A binder for this site on the mRNA interferase YoeB, from the Terrabacteria group, has to suit a largely helical surface where hydrophobic side chains lie beside lysines and acidic residues. Covering the greasy parts displaces water from their polar neighbours, which then need new partners.

Target sequence: MNFNTRGGLKLQIEISNKKLGKKLYDLNALSKDIGFEMAKKLKQRISELDAAENFKEYLDTGLGDPHPLVGNLDKHFGIKINKNYRLIVEPLSEKLDNNSLKKCEKVNLKGVADYHDGKCEWLIP

Starting nanobody (VHH): EVQLVESGGGVVQPGRSLRLSCAASGFLFGFNNMHWVRQAPGKGLEWIGYILFDGNIGYNPSLKSLVTISRDDSTNTLYLQMNSLRAEDTAIYYCAKGSSFDSGSRDPDSFDYWGKGTLVTVSS

Predicted starting complex, target first:
């Protein structure tokens, strides 16, 4: 029986903040902080990122309506997890054009925030 | 690259128990649903059960009294405990990763990645 086995490149997920990393791996702790439904959606978004070959491939899915951010979060993207909150990610890429993002194989997860009018109000870390 | 490596198979006498392991690498194990599937000689795939990233466990009703699934996210390992093994439990046992869109599918055609399997032979 031949099954799908995928070799090759895939997007690497970094979590530079150790407190955030520990919380993301503990669904019970995360759920106490942000509620179970948001915690499940957040882990789902992370699984979706982890499944992509590069950051452009993730953006092309449209999942979570990813948008580039500005101001203090320049070079970051917001990925929706509910009406108010977004997963904030930083693609580790020198440029944000399509060709550069196709080569982007690493992103850093920054946290969950309410982002509006250039203002970022962190929920986690 | 995603890798799933099953171990713990071998020849075992009827009535005995056996614990299979699946070592995962190349993806965020704790953020993904995991499945066990088996294939007896000359038969189709038989879904055994899942354990979702939120801790929900589901079993094939015909097997649920015989098996227990668990996971250890700190060691990226999926487990299958099988008890009171019978000759008809002889099969290749596979672990598989559900897709990022998997909400608990029982259809093996929907799984993203598979291990190569470990053979369990139940024989005197």
């Amino acid at each position: 029986m031949n099954f799908n086995t995928r070799g090759g490149l895939k997007l690497q997920i970094e979590i530079s903040n150790k407190k955030l990393g520990k919380k993301l791996y503990d669904l019970n702790a995360l759920s106490k902080d942000i509620g179970f439904e948001m915690a499940k959606k957040l882990k789902q978004r992370i699984s979706e990122l982890d499944a992509a070959e590069n950051f452009k491939e993730y953006l092309d899915t449209g999942l979570g309506d990813p948008h580039p951010l500005v101001g203090n979060l320049d070079k970051h993207f917001g990925i929706k997890i509910n009406k108010n909150y977004r997963l904030i990610v930083e693609p580790l890429s020198e440029k944000l054009d399509n060709n550069s993002l196709k080569k982007c194989e690493k992103v850093n997860l920054k946290g969950v925030a309410d982002y509006h009018d250039g203002k970022c109000e962190w929920l986690i870390p | 690259e995603v890798q799933l490596v099953e171990s713990g198979g071998g020849v075992v006498q009827p009535g005995r128990s056996l614990r299979l392991s699946c070592a995962a690498s190349g993806f965020l194990f704790g953020f993904n649903n995991m499945h066990w599937v088996r294939q007896a000689p000359g038969k189709g795939l038989e879904w055994i059960g899942y354990i979702l990233f939120d801790g929900n466990i589901g079993y094939n009703p015909s097997l649920k009294s015989l098996v227990t699934i668990s996971r250890d996210d700190s060691t990226n390992t999926l487990y299958l405990q099988m008890n009171s093994l019978r000759a008809e439990d002889t099969a290749i046992y596979y672990c598989a990763k559900g897709s990022s869109f998997d909400s608990g599918s029982r259809d093996p055609d929907s799984f993203d990645y598979w291990g190569k399997g470990t053979l369990v032979t139940v024989s005197s």

Every structure and every verdict on binding here comes from computation, not measurement. Numbering is sequential along each chain and follows no antibody scheme.

## Step 1: An amide at position 28

Leu28→Asn in the binder's CDR1 is expected to reduce affinity sharply. Leu28 rests against target Ile13 and Asp50, and its backbone hydrogen-bonds to Asp50. Asparagine is similar in size but polar, so it probably suits Ile13 poorly, although the variant has no reliable pose to confirm this.

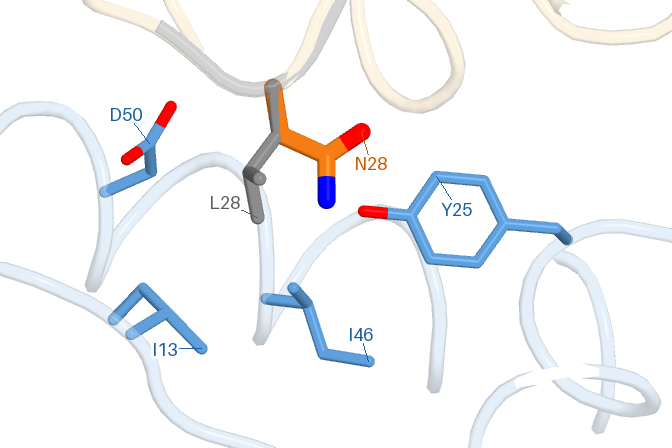
Leu28→Asn overlaid on the earlier pose, with the old side chain gray, the new one orange and target Ile13, Tyr25, Ile46 and Asp50 blue. Here and below, any dashes link polar atoms that lie close in one sampled model; the text counts only contacts that most of the models share.

## Step 2: All three loops

Together, Leu28→Ile, Phe53→Glu, Asp112→Leu and Tyr113→Leu bring a large expected loss of affinity. Besides reshaping position 28, they remove the binder's rings that lie against target Lys40 and Lys43 (Phe53) and Arg6 (Tyr113). No single change can be blamed.

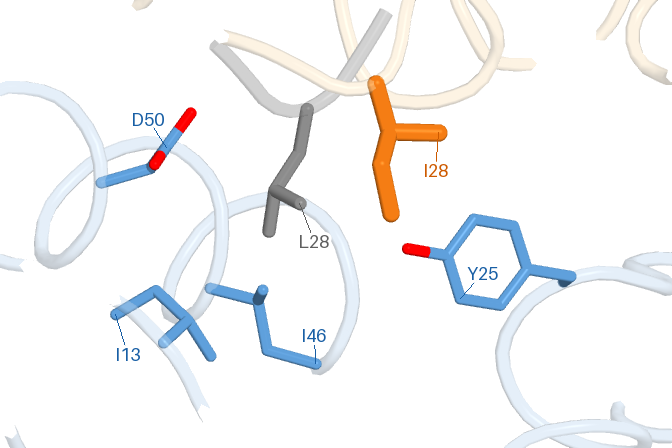
Leu28→Ile overlaid on the earlier pose, near target Ile13 and Asp50.

## Step 3: CDR1 and Tyr113

Gly26→Tyr, Leu28→Val, Gly30→Lys and Tyr113→Asn are expected to reduce affinity greatly. The backbone of binder Gly30 hydrogen-bonds to target Lys43, so a lysine here might meet repulsion, while the shorter valine may fall short of target Ile13.

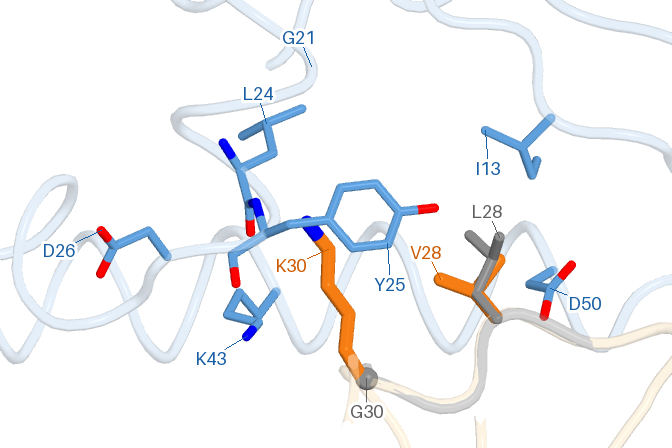
Leu28→Val and Gly30→Lys overlaid on the earlier pose, with target Ile13, Tyr25, Lys43 and Asp50.

## Step 4: Pairs in CDR1 and CDR3

With Gly30→Ile, Phe31→Leu, Asp112→Asn and Tyr113→Phe, expected affinity falls steeply. Binder Phe31 nestles among target Leu24, Tyr25, Lys43, Ile46 and Ser47. Leucine is also hydrophobic but may fill that space less well, though its effect is not isolated.

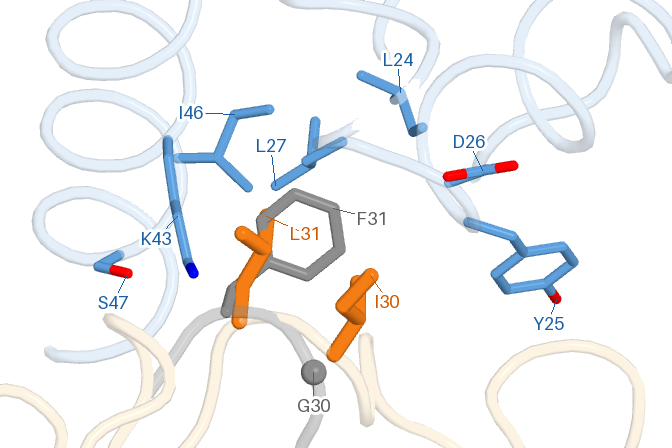
Phe31→Leu and Gly30→Ile beside target Leu24, Tyr25, Lys43, Ile46 and Ser47.

## Step 5: A branched chain at position 27

Phe27→Ile is expected to reduce affinity. Binder Phe27 only grazes target Lys10 and Asp50, so its contacts do not explain the result. The ring may help hold CDR1 in shape.

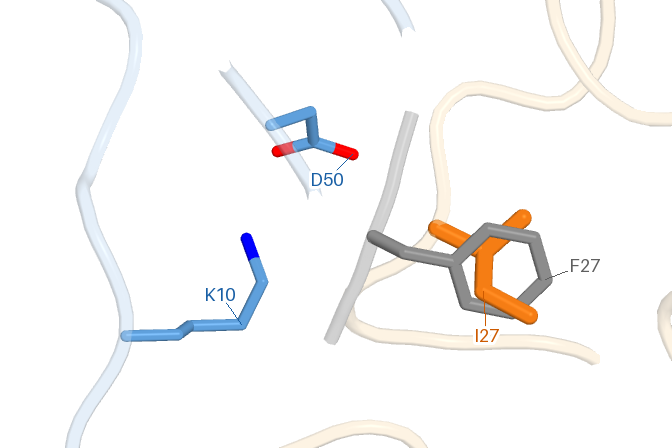
Phe27→Ile overlaid on the earlier pose, near target Lys10 and Asp50.

## Step 6: Positions 30 to 32 and 100

Combining Gly30→Glu, Phe31→Tyr, Asn32→Leu and Ser100→Leu is expected to reduce affinity severely. Binder Asn32 and Ser100 both hydrogen-bond to target Ser47, which leucine side chains cannot do. The added hydroxyl at position 31 may also sit badly among hydrophobic neighbours.

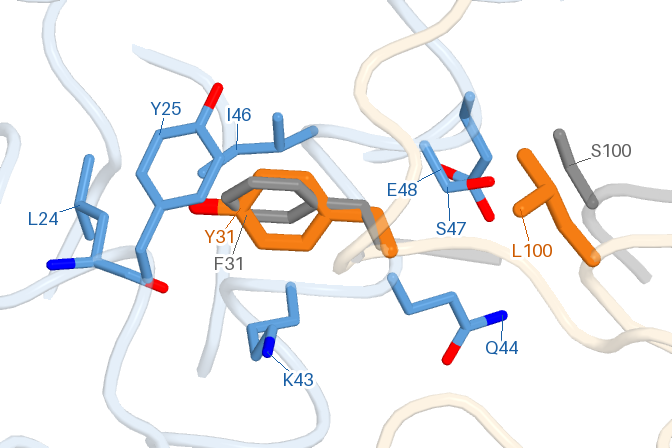
Phe31→Tyr and Ser100→Leu overlaid on the earlier pose, with target Leu24, Tyr25, Ser47 and Glu48.

## Step 7: Redistributing charge

Gly30→Glu, Asp54→Ile, Phe101→Lys and Asp112→Gln lower the expected affinity. Isoleucine cannot keep binder Asp54's salt bridge to target Lys40, and lysine puts a charge where binder Phe101 meets target Leu63. Either could contribute.

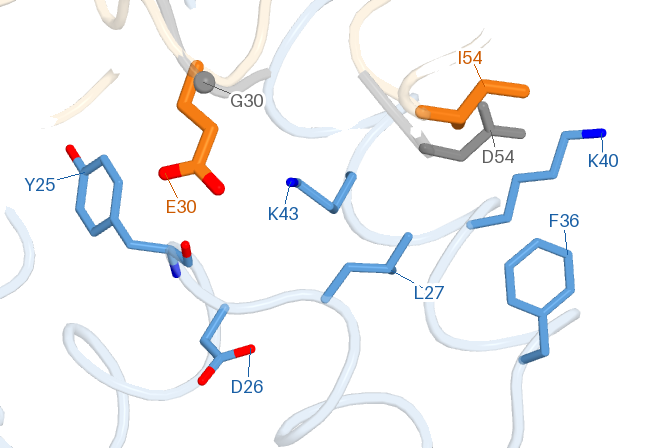
Gly30→Glu and Asp54→Ile with target Tyr25, Phe36, Lys40 and Lys43.

## Step 8: Larger side chains

Reduced affinity is expected from Phe27→Trp, Leu28→Met, Ser100→Leu and Tyr113→Trp. Binder position 100 loses its hydroxyl beside target Ser47, and the tryptophans need extra room, but the variant's placement is too uncertain to show what matters.

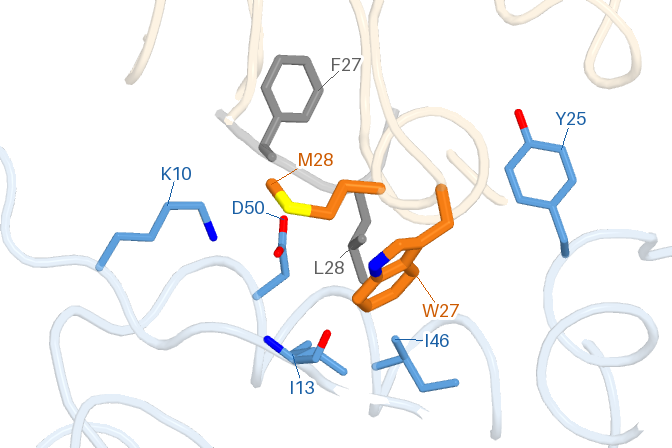
Leu28→Met and Phe27→Trp near target Lys10, Ile13 and Asp50.

## Step 9: A ring at position 28

Leu28→Phe is expected to reduce affinity greatly, leaving the starting design as the running best. The side chain facing target Ile13 and Asp50 stays hydrophobic, so the result suggests that leucine's size and shape matter too.

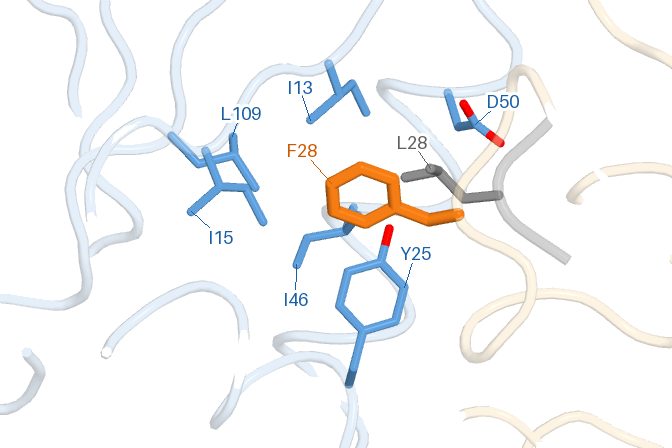
Leu28→Phe among target Ile13, Ile15, Tyr25, Ile46 and Asp50.

## Step 10: The start of CDR3

Ser99→Thr, Ser100→Pro, Phe101→Tyr and Ser103→Arg are expected to enhance affinity, and all four pass into the running best. Binder Pro100 gives up serine's hydrogen bonds to target Ser47, lies against target Ser47, Glu48 and Ala51, and makes a backbone hydrogen bond to target Gln44. Binder Tyr101 keeps the contact with target Leu63, while Thr99 and Arg103 find no lasting partner.

Elsewhere, binder Val2 and Phe53 gain contacts with target Lys10 and Gln44, respectively, and binder Asn32 hydrogen-bonds to target Asp50. Proline may stiffen the loop while covering the helix surface, but the credit belongs to the set.

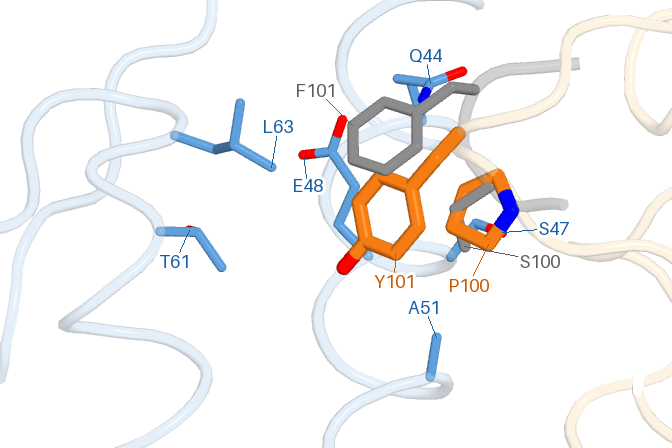
Ser100→Pro and Phe101→Tyr with target Gln44, Ser47, Glu48, Ala51 and Leu63.

## Step 11: Charges and a hydroxyl

Phe31→Glu, Asn32→Lys, Phe53→Tyr and Tyr101→Arg leave expected affinity far below that of the new running best. Charged groups replace the rings against target Leu24, Ile46 and Leu63, where shedding their water is probably costly. Binder Asn32's bonds to target Ser47 and Asp50 are also at risk.

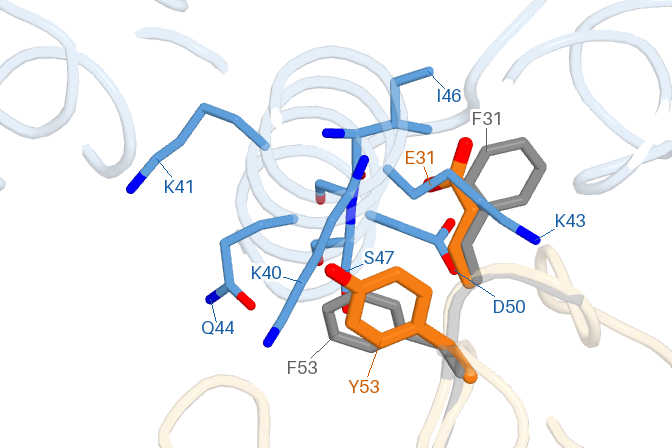
Phe31→Glu and Phe53→Tyr overlaid on the earlier pose, with target Lys40, Lys43, Gln44 and Ile46.

## Step 12: Positions 26 to 28 and 113

Gly26→Asp, Phe27→Asp, Leu28→Arg and Tyr113→Val are expected to reduce affinity sharply. Three consecutive charges now occupy the stretch beside target Lys10, Ile13 and Asp50. Any new ion pairs apparently fail to repay the lost hydrophobic side chains, though no dependable pose emerges.

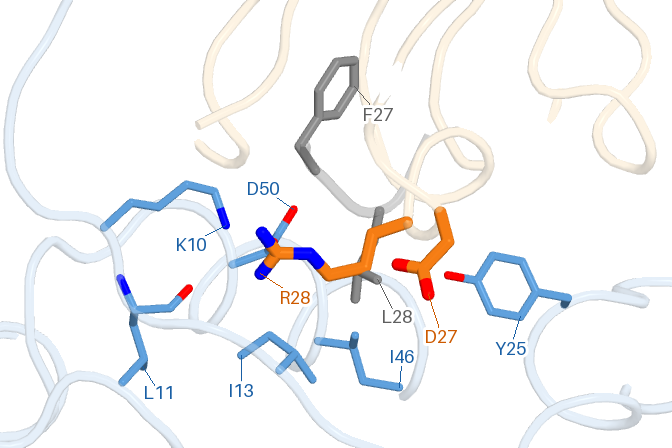
Leu28→Arg and Phe27→Asp overlaid on the earlier pose, near target Lys10, Ile13 and Asp50.

## Step 13: Along CDR3

With Tyr101→Phe, Asp102→Leu, Gly104→Thr and Asp109→Gly, a large drop in affinity is expected. Of these binder residues, only Tyr101 steadily touches the target, at Leu63, and phenylalanine makes that contact in the starting design. The contacts leave the loss unexplained, and an altered loop shape is one possibility.

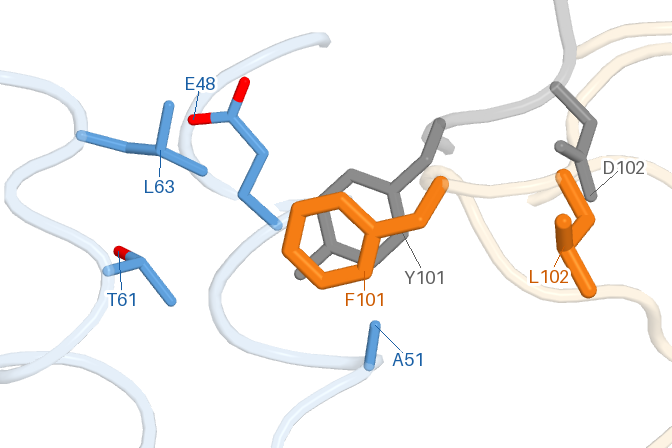
Tyr101→Phe and Asp102→Leu with target Glu48, Ala51, Thr61 and Leu63.

## Step 14: A charge at position 28

Leu28→Arg alone is expected to reduce affinity severely. Although target Asp50 offers an opposite charge nearby, a long, charged side chain seems a poor substitute for leucine against target Ile13.

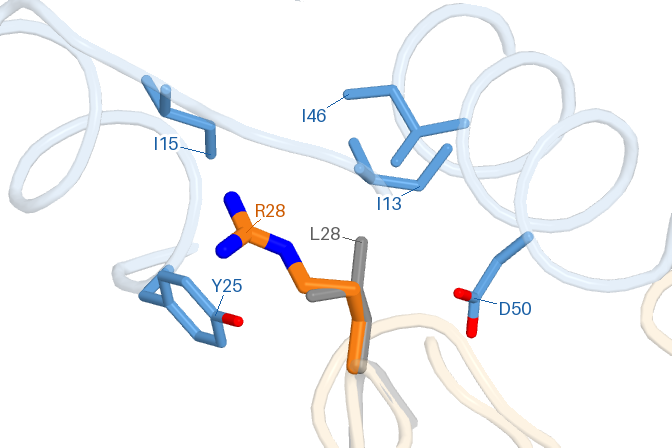
Leu28→Arg overlaid on the earlier pose, among target Ile13, Tyr25, Ile46 and Asp50.

## Step 15: A larger ring at position 27

Phe27→Trp brings a steep fall in expected affinity. Binder Phe27's glancing contacts with target Lys10 and Asp50 again offer no explanation. Since isoleucine also fares worse, the loop may depend on phenylalanine's particular shape.

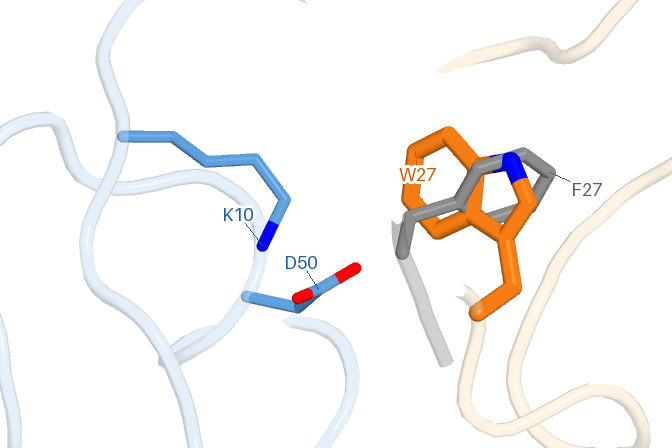
Phe27→Trp beside target Lys10 and Asp50.

## Step 16: A side chain at position 30

Gly30→Leu is expected to leave affinity about unchanged and is not carried forward. Leucine reaches target Tyr25 and Leu27 but lacks glycine's backbone hydrogen bond to target Lys43. Target Ser47 also loses its packing with binder Phe31 and its bond to binder Asn32, and binder Pro100's bond to target Gln44 disappears. Gains and losses appear to cancel.

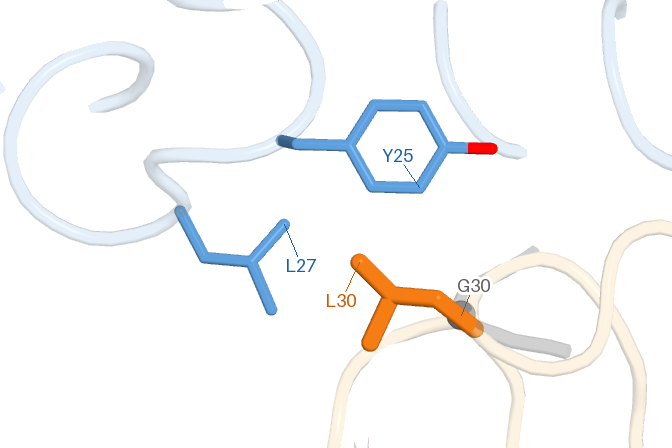
Gly30→Leu beside target Tyr25 and Leu27.

## Step 17: An aliphatic chain at position 101

Tyr101→Leu is expected to reduce affinity greatly. The binder's tyrosine lies against target Leu63, and although leucine is a plausible partner for that residue, a broad, flat ring probably covers the patch better.

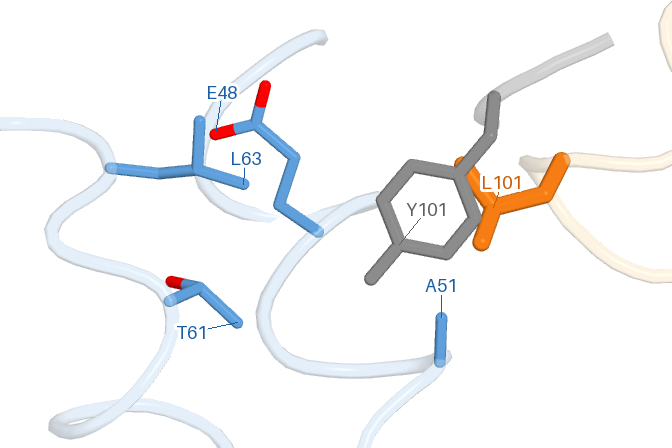
Tyr101→Leu near target Glu48, Ala51, Thr61 and Leu63.

## Step 18: One methyl group at position 99

Thr99→Ser is expected to enhance affinity greatly, and the variant becomes the running best. Neither residue steadily touches the target, so the effect is probably indirect, with the smaller side chain letting CDR3 settle differently. Binder Tyr101 now rests against target Glu48 and hydrogen-bonds to its backbone, and binder Phe53 regains target Lys40. The bonds from binder Asn32 to target Asp50 and from binder Pro100 to target Gln44 are lost, so neither seems essential.

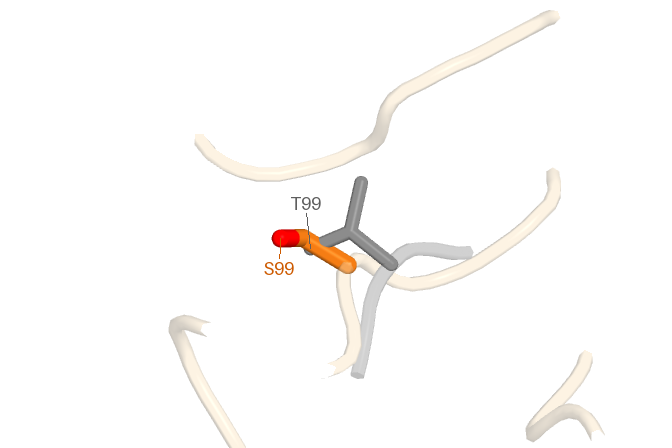
Thr99→Ser, with no target residue close enough to be drawn.

## The best design and what the target favors

The step 18 variant is the best overall. It differs from the start by Ser100→Pro, Phe101→Tyr and Ser103→Arg, with a confidently modelled interface and far higher expected affinity.

Final sequence: EVQLVESGGGVVQPGRSLRLSCAASGFLFGFNNMHWVRQAPGKGLEWIGYILFDGNIGYNPSLKSLVTISRDDSTNTLYLQMNSLRAEDTAIYYCAKGSPYDRGSRDPDSFDYWGKGTLVTVSS

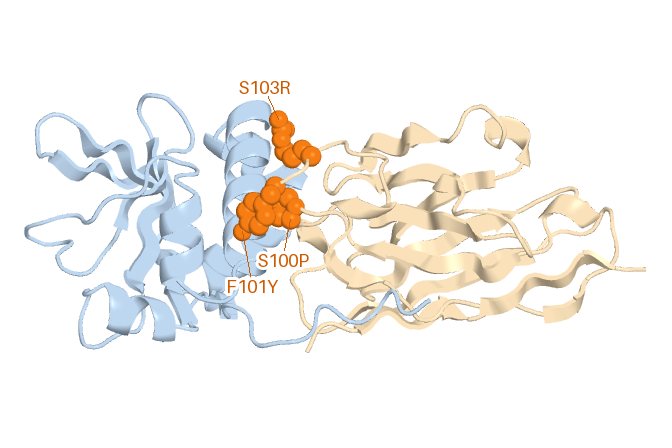
The whole final complex, with the target pale blue, the binder pale orange and side chains that differ from the start as orange spheres.

In the binder's CDR1, the predictions favor leucine at 28 against target Ile13, phenylalanine at 31 among target Leu24, Tyr25 and Ile46, and asparagine at 32 bonding to target Ser47. Position 27 prefers phenylalanine despite its slight contact, while 30 accepts glycine or leucine. In CDR3, they favor serine over threonine at 99, proline at 100 over target Ser47, Glu48 and Ala51, and tyrosine at 101 between target Glu48 and Leu63.

The favored design also pairs binder Asp54 and Asp112 with target Lys40 and Arg6, respectively. Binder Phe53 lies on target Lys40 and Lys43, binder Arg103 on target Gln44, and the binder's framework Tyr94 on target Phe3. None of these is tested alone, nor are positions 31, 32 and 100.

The predictions argue against polar, charged or aromatic replacements for binder Leu28, against losing the ring at 101, and against assuming that a loop residue is free to change because it makes little contact with the target.